Fitting a minibinder to an SsuA/THI5-like domain

A single tryptophan marks this binding site, sitting in a loop between a glutamate and an aspartate. It belongs to the target, an SsuA/THI5-like domain-containing protein from an Alphaproteobacteria bacterium. Every structure and binding effect described here comes from computation, with none measured.

The target sequence: MHNDIHLTMATWDYDHVRDIASGLVKPKGIEITHLQMEVEEIFYRFAKSFEWDVSELSFAKYCSIMSQDNPPITGIPVFISRVFRHSAFYIRGDGSIKQSSDLKGKRIGIPEWSQTATVYARGWLHHQGGAKLDEVEWVQAGVNAPGRVEMANLNLPDGVSYTQVTDKSLVDLLLAGEIDCMISAHPPHEFEHGDGKIVRLMPD

The starting binder, 82 residues long: MSKEEVKATAKEFSRAMLKRDRRRERDPEDEEELEMQAAALRRIAKAKSPEEARRISEEVAEEFLERFGEDDSFSLLHLRFS

Here is the predicted structure of the unmutated complex.
Amino acid sequence: MHNDIHLTMATWDYDHVRDIASGLVKPKGIEITHLQMEVEEIFYRFAKSFEWDVSELSFAKYCSIMSQDNPPITGIPVFISRVFRHSAFYIRGDGSIKQSSDLKGKRIGIPEWSQTATVYARGWLHHQGGAKLDEVEWVQAGVNAPGRVEMANLNLPDGVSYTQVTDKSLVDLLLAGEIDCMISAHPPHEFEHGDGKIVRLMPD
Amino acid sequence: MSKEEVKATAKEFSRAMLKRDRRRERDPEDEEELEMQAAALRRIAKAKSPEEARRISEEVAEEFLERFGEDDSFSLLHLRFS
Repeated sequence: MHNDIHLTMATWDYDHVRDIASGLVKPKGIEITHLQMEVEEIFYRFAKSFEWDVSELSFAKYCSIMSQDNPPITGIPVFISRVFRHSAFYIRGDGSIKQSSDLKGKRIGIPEWSQTATVYARGWLHHQGGAKLDEVEWVQAGVNAPGRVEMANLNLPDGVSYTQVTDKSLVDLLLAGEIDCMISAHPPHEFEHGDGKIVRLMPD
Repeated sequence: MSKEEVKATAKEFSRAMLKRDRRRERDPEDEEELEMQAAALRRIAKAKSPEEARRISEEVAEEFLERFGEDDSFSLLHLRFS
């Protein structure tokens, strides 16, 4: 069979995906156009609009979509990435936050309330980390770029403060001192530059 | 795409990705999680109604949280129907 199905695929630039993305390894009967972008953007745009044919997506998002009537996707059991929850808290290197209990009464940025990494991180913070959900001001924005919105109707617990910001990124807000901490499943760009402006709250 | 075409496409993607992954030694915990994800996908695919699929998905999410806690979550590849 020489008439291939053409699919668009969005993933980050993983070593184990590169052979497929480059065409060196080809799924039988399938032509791939690879779209490389940040994982957080991939998750958001795919869940919001299903913009391409094949996508990485968190397992929590997958389960949420599959619980809807007539879900428009199916899962392929392929290992893509791993997210480490305790390393998901980022702070200013020169700020006053030194431990998770310092976040009581503070402002924490999140990319989405419903994101797997955010769900686990705030659950840990509430139960073990020393800052309950209603003791934190939650601020929603895109991690590295502004404009991200929360798609789901949220059923927020009573007393939880949640504000959306559309004109600045979480990185912008953190560096400007408008939030005290941000939660991100993957390192934000300024952390990856390694200049010490943004550091992990819990580096181990 | 038809339902049969989606299944065939998903199978070929899985085969290609698993072939590539076998060249690298994998952490035993990664192997266990991948197998649990594959089993979960089969369970969800057998659901006979949207309500059953939701119930199974919630059970799977709880099993993953219990087994792996907050530490690890693997992203799956997902094929969109048009």

Mutations are always in the binder, and each mutant is built on the current lead and compared with it. The starting design is the first lead. The model cannot place it reliably on the target, so its contacts are unknown.

What does R80K do in the binder's C-terminal strand? It trades an arginine with no established partner for another positive residue. Predicted affinity stays about the same, the placement remains uncertain, and the lead is unchanged.

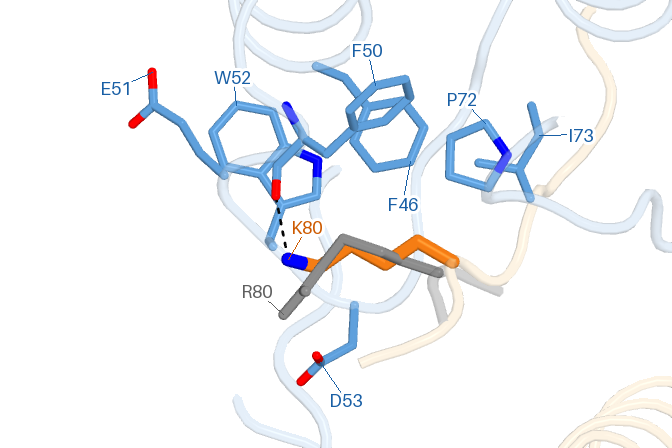
R80K near target F50, W52 and D53, with the old side chain in gray, the new one in orange and target residues in blue. These views use one predicted model apiece and draw its polar contacts as dashes; the text counts only contacts that most of the models share.

Does a longer acid matter in the second helix? D30E adds one methylene to an aspartate whose contacts are unknown. Binding is predicted to be much as before, still without a settled position, and the mutation is dropped.

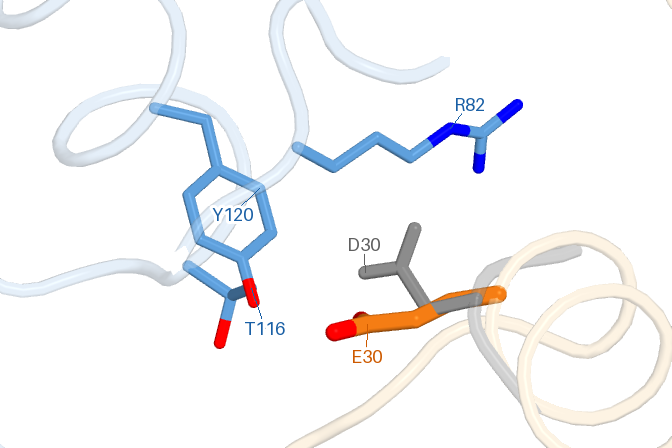
D30E with target R82, T116 and Y120, the old binder overlaid on the new pose.

What about D30N/G69L? This removes the same aspartate's charge and puts leucine in place of a loop glycine, also without known contacts. The mutant is a poorer predicted binder and is discarded. Leucine may restrict the loop, but no dependable contacts explain the result, and neither mutation can be blamed alone.

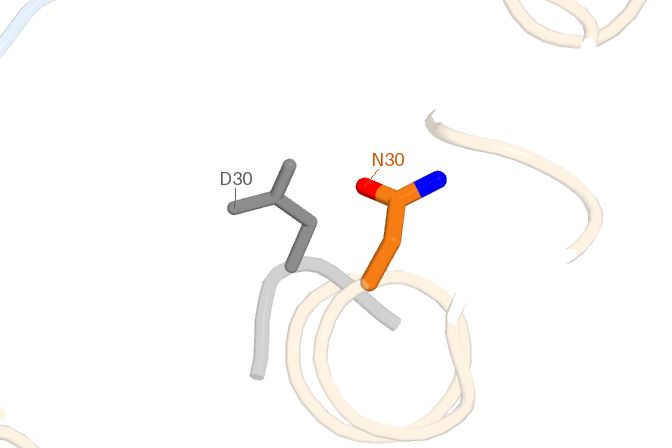
D30N, with the old binder overlaid on the new pose and no target residue close enough to draw.

How does the first helix respond to R20N? A long, positive side chain with no assigned partner becomes short and neutral. Little change in affinity is expected, and the binder still has no clear placement. R20 stays.

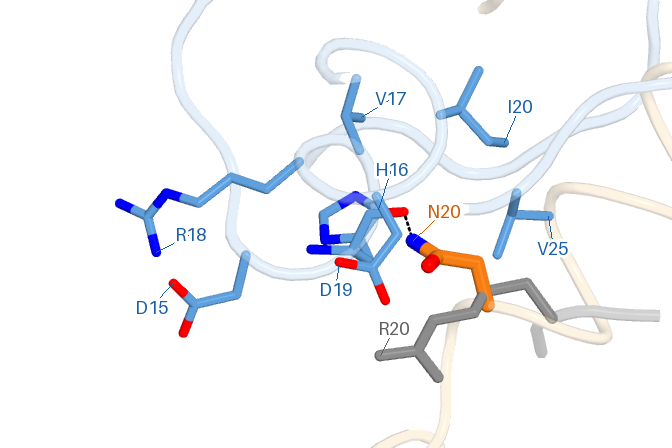
R20N beside target H16, D19, I20 and V25.

Does E29A make a difference? It trims a second-helix glutamate, its contacts likewise unknown, to helix-friendly alanine. Predicted binding is essentially level and the interface stays unresolved, so the starting design keeps the lead.

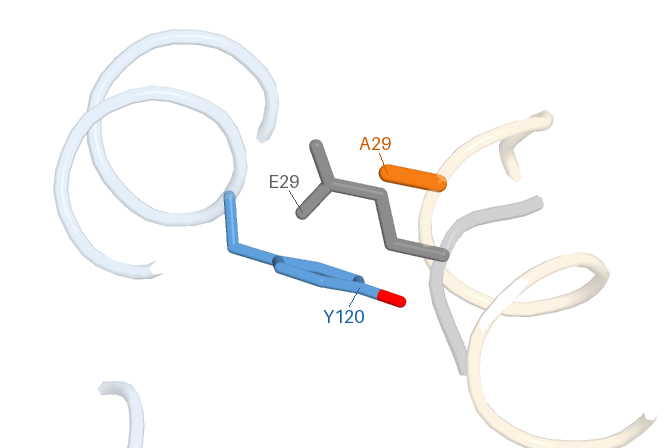
E29A and target Y120, with the old binder overlaid on the new pose.

What happens with D30E/D71G? The longer acid returns, together with a flexible glycine in the loop before the strand. Neither aspartate has a known partner. The pair leaves predicted affinity about where it was, yields no trustworthy complex and is set aside.

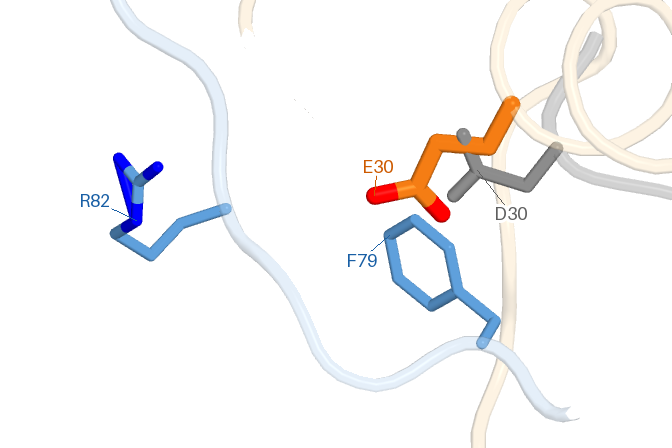
The D30E mutation of this pair, with target F79 and R82.

How does that loop take D72W? Another aspartate without defined contacts gives way to a large aromatic ring. The mutant is neither a better nor a poorer predicted binder. The extra hydrophobic surface does not settle its position, and it is not kept.

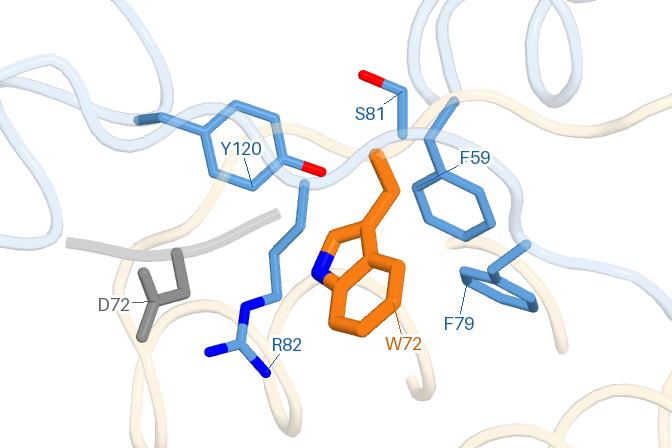
D72W near target F59, F79 and R82, with the old binder overlaid on the new pose.

Does the strand prefer L77M? A branched leucine, its neighbors on the target uncertain, becomes a more flexible methionine. Predicted affinity hardly moves and docking remains ambiguous, so leucine stays.

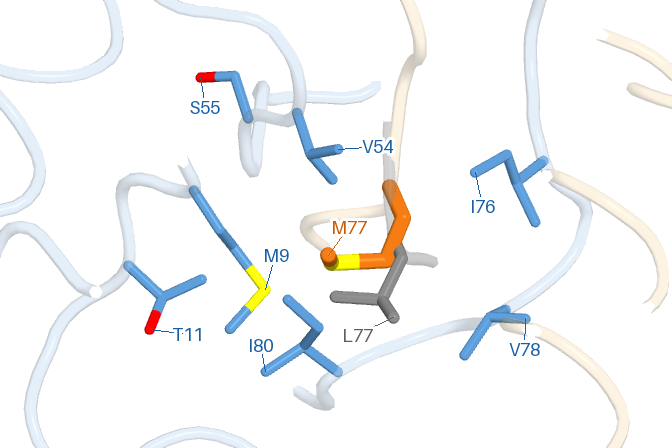
L77M among target V54, I76, V78 and I80.

What does S57Q do in the third helix? The serine is small and has no established contact, while glutamine reaches farther. Predicted affinity increases sharply, and this mutant becomes the current lead. The binder now has a well-defined position, with Q57 resting against A60 and C63 on a target helix. Glutamine probably fills space that serine cannot, and its greater preference for helices may also steady the binder.

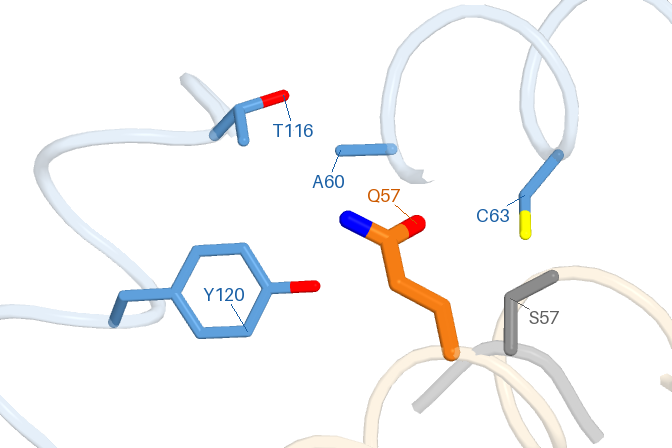
S57Q with target A60, C63, T116 and Y120, the old binder overlaid on the new pose.

Can leucine stand in for phenylalanine, as in F74L? Binder F74, in the loop just before the strand, lies against target F59 and F79 and shares a backbone hydrogen bond with F59. The mutation is predicted to impair binding severely and is rejected. The model loses its clear placement of the binder. Leucine is hydrophobic too, so the likely loss is the broad, flat ring that meets the two target aromatics.

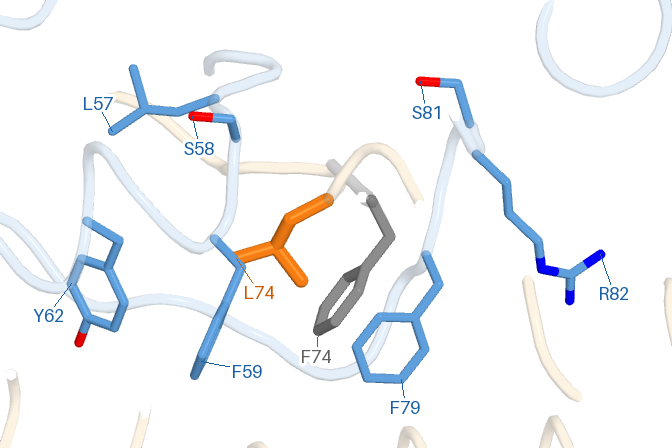
F74L with target F59, Y62 and F79, the mutant overlaid on the earlier design's pose.

What comes of R54H in the third helix? The arginine makes no lasting contact with the target. Predicted binding is about equal, and the S57Q design remains the lead. Histidine finds no steady partner either, which probably explains the indifference, although binder E70 loses a contact with target F84.

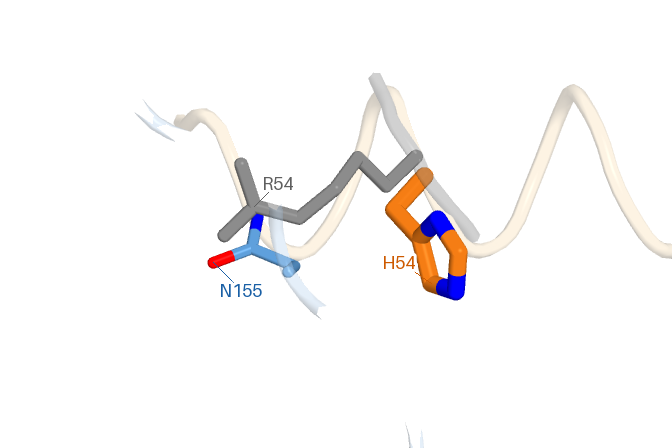
R54H and target N155.

How does a negative charge from S73D suit the loop? Binder S73 hydrogen-bonds to target R85, touches R85 and Y120, and pairs its backbone with V83. The mutation is expected to enhance affinity and joins S57Q in the current lead.

D73 keeps the backbone bond to V83, lies against target A60 and V83, and hydrogen-bonds to S58 and the backbone of F59 and A60. Those two residues begin a target helix, where free backbone NH groups welcome a carboxylate, so the aspartate probably acts as a helix cap. Elsewhere, binder G69 and E70 gain hydrogen bonds to target R200 and S87, and L77 reaches target M9, while binder A61 and D71 lose touch with target Y120.

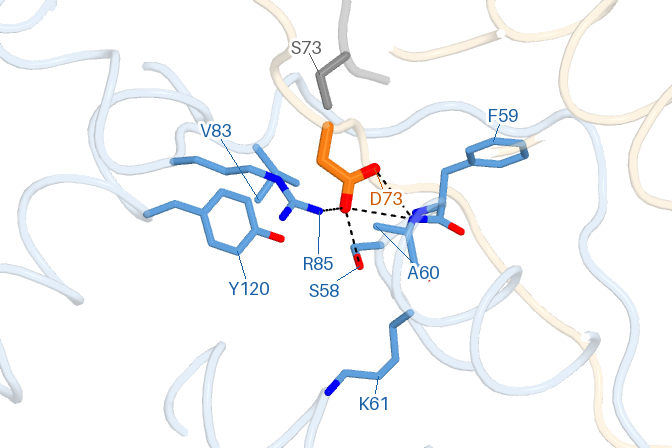
S73D with target S58, F59, A60, V83 and R85.

What does R80P do to the strand? In the current lead, R80 forms a salt bridge and a backbone hydrogen bond with target D53. It also lies along F50 and W52, the site's tryptophan, and hydrogen-bonds to their backbone. Predicted affinity decreases, so arginine is retained. Proline only rests against target F46 and D53. Binder H78 picks up target I73, but the G69 bond to R200 and the L77 contact with M9 disappear. The likely cost is that proline has neither a charge nor a backbone NH, both of which lysine preserved in the earlier mutant.

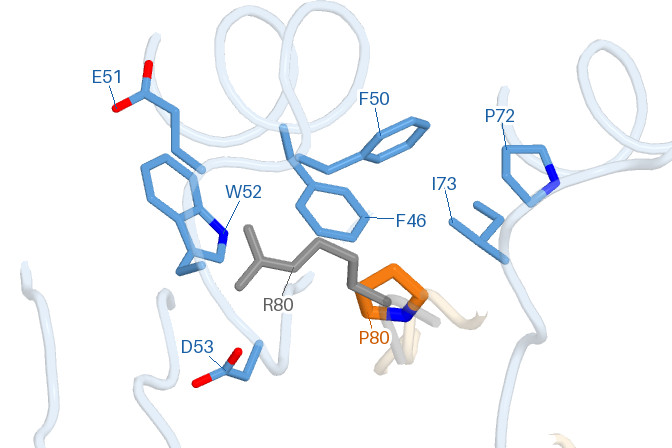
R80P with target F46, F50, W52 and D53.

How does F68M fare at the end of the third helix? The phenylalanine's only target contact is H186. The mutant is a far poorer predicted binder, with no reliable placement, and is dropped. One contact hardly explains so large an effect. The ring may also support the binder's own helix and adjoining loop.

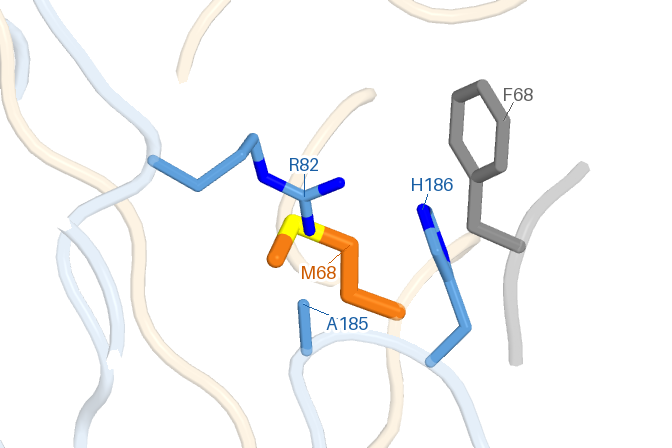
F68M near target R82, A185 and H186, the mutant overlaid on the earlier design's pose.

What about F74V in the current lead? Here binder F74 touches target R82 as well as F59 and F79, and still has its backbone bond to F59. Valine is expected to reduce affinity greatly, so F74 stays. As with leucine, the complex becomes uncertain. Both results suggest that a smaller aliphatic side chain cannot fill the ring's place.

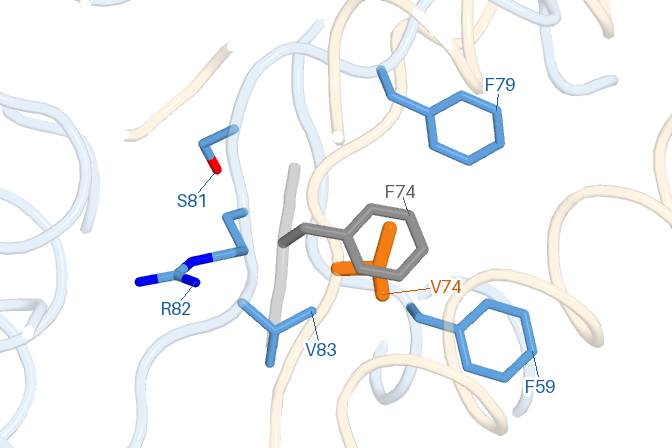
F74V with target F59, F79, R82 and V83.

Is a polar side chain at home in the second helix, with L41Q? Binder L41 sits against target G75, I76, P77 and F79. Predicted affinity falls steeply, and the lead stands. The binder no longer docks in a dependable way, plausibly because glutamine brings an amide into a nonpolar patch with few hydrogen-bonding partners.

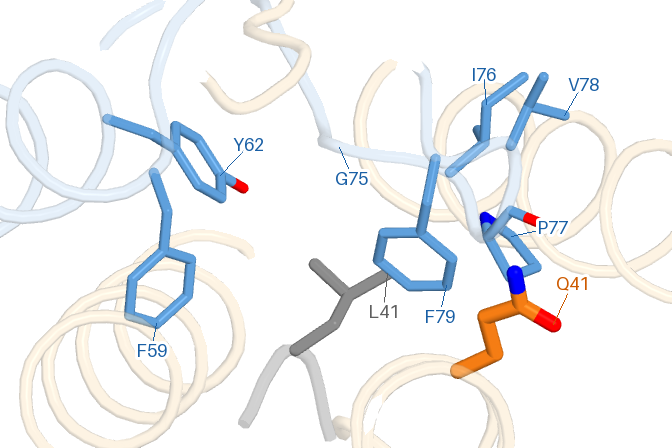
L41Q with target G75, I76, P77 and F79, the mutant overlaid on the earlier design's pose.

What do M17F/D71G do together? M17, in the first helix, contacts target I20 and V78, while loop residue D71 only grazes target R85. The pair is predicted to improve binding and is carried forward. F17 keeps both contacts and adds target V17, whereas G71 has no persistent partner. Binder F13 shifts from target M9 to L7 and S75 gains target F43, while F74 loses R82 and L77 loses M9. The ring may cover the hydrophobic patch more fully, and glycine may relax the loop. Neither mutation was tried alone, so the credit belongs to the pair.

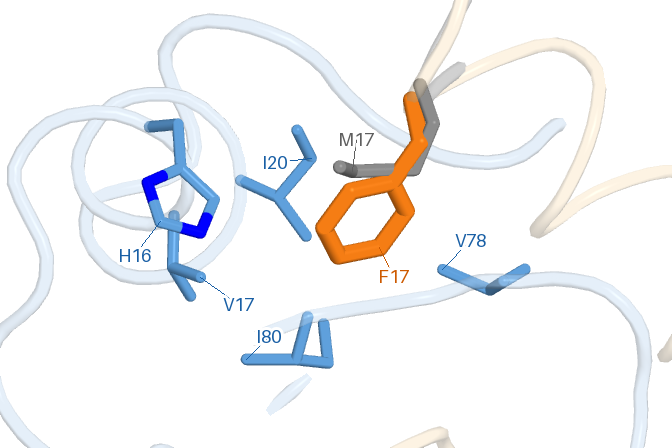
The M17F mutation of this pair, with target V17, I20 and V78.

The best design overall is M17F/S57Q/D71G/S73D. It is a far better predicted binder than the start, and its interface is modelled with confidence.

Its sequence: MSKEEVKATAKEFSRAFLKRDRRRERDPEDEEELEMQAAALRRIAKAKSPEEARRIQEEVAEEFLERFGEGDDFSLLHLRFS

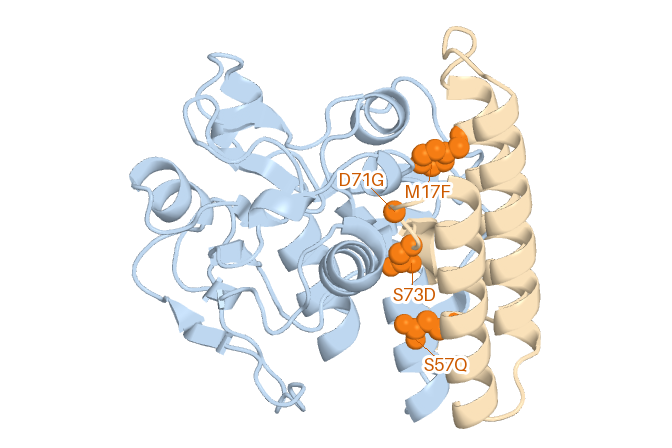
The final complex, with the target in pale blue, the binder in pale orange and side chains that differ from the start as orange spheres.

So what does this target want? The predictions favor a binder segment, F74 to F81, that makes backbone hydrogen bonds to two stretches of the target, D53 to F59 and P72 to S81. Along it, they favor an aromatic ring at binder position 74 against target F59 and F79, and arginine at 80 beside target W52 and D53. Just before it, aspartate at 73 suits the start of the target helix.

On the binder's helices, the predictions favor glutamine at 57 against target A60 and C63, hydrophobic leucine at 41 against the target's G75 to F79 loop, and phenylalanine at 68, although the reason for that one is unclear. Phenylalanine at 17, facing target V17, I20 and V78, is supported only together with glycine at 71. The changes they argue against are a smaller aliphatic residue at 74, methionine at 68, a polar amide at 41 and proline at 80. Mutations that looked neutral before the binder had a defined position say little about what the finished interface would tolerate.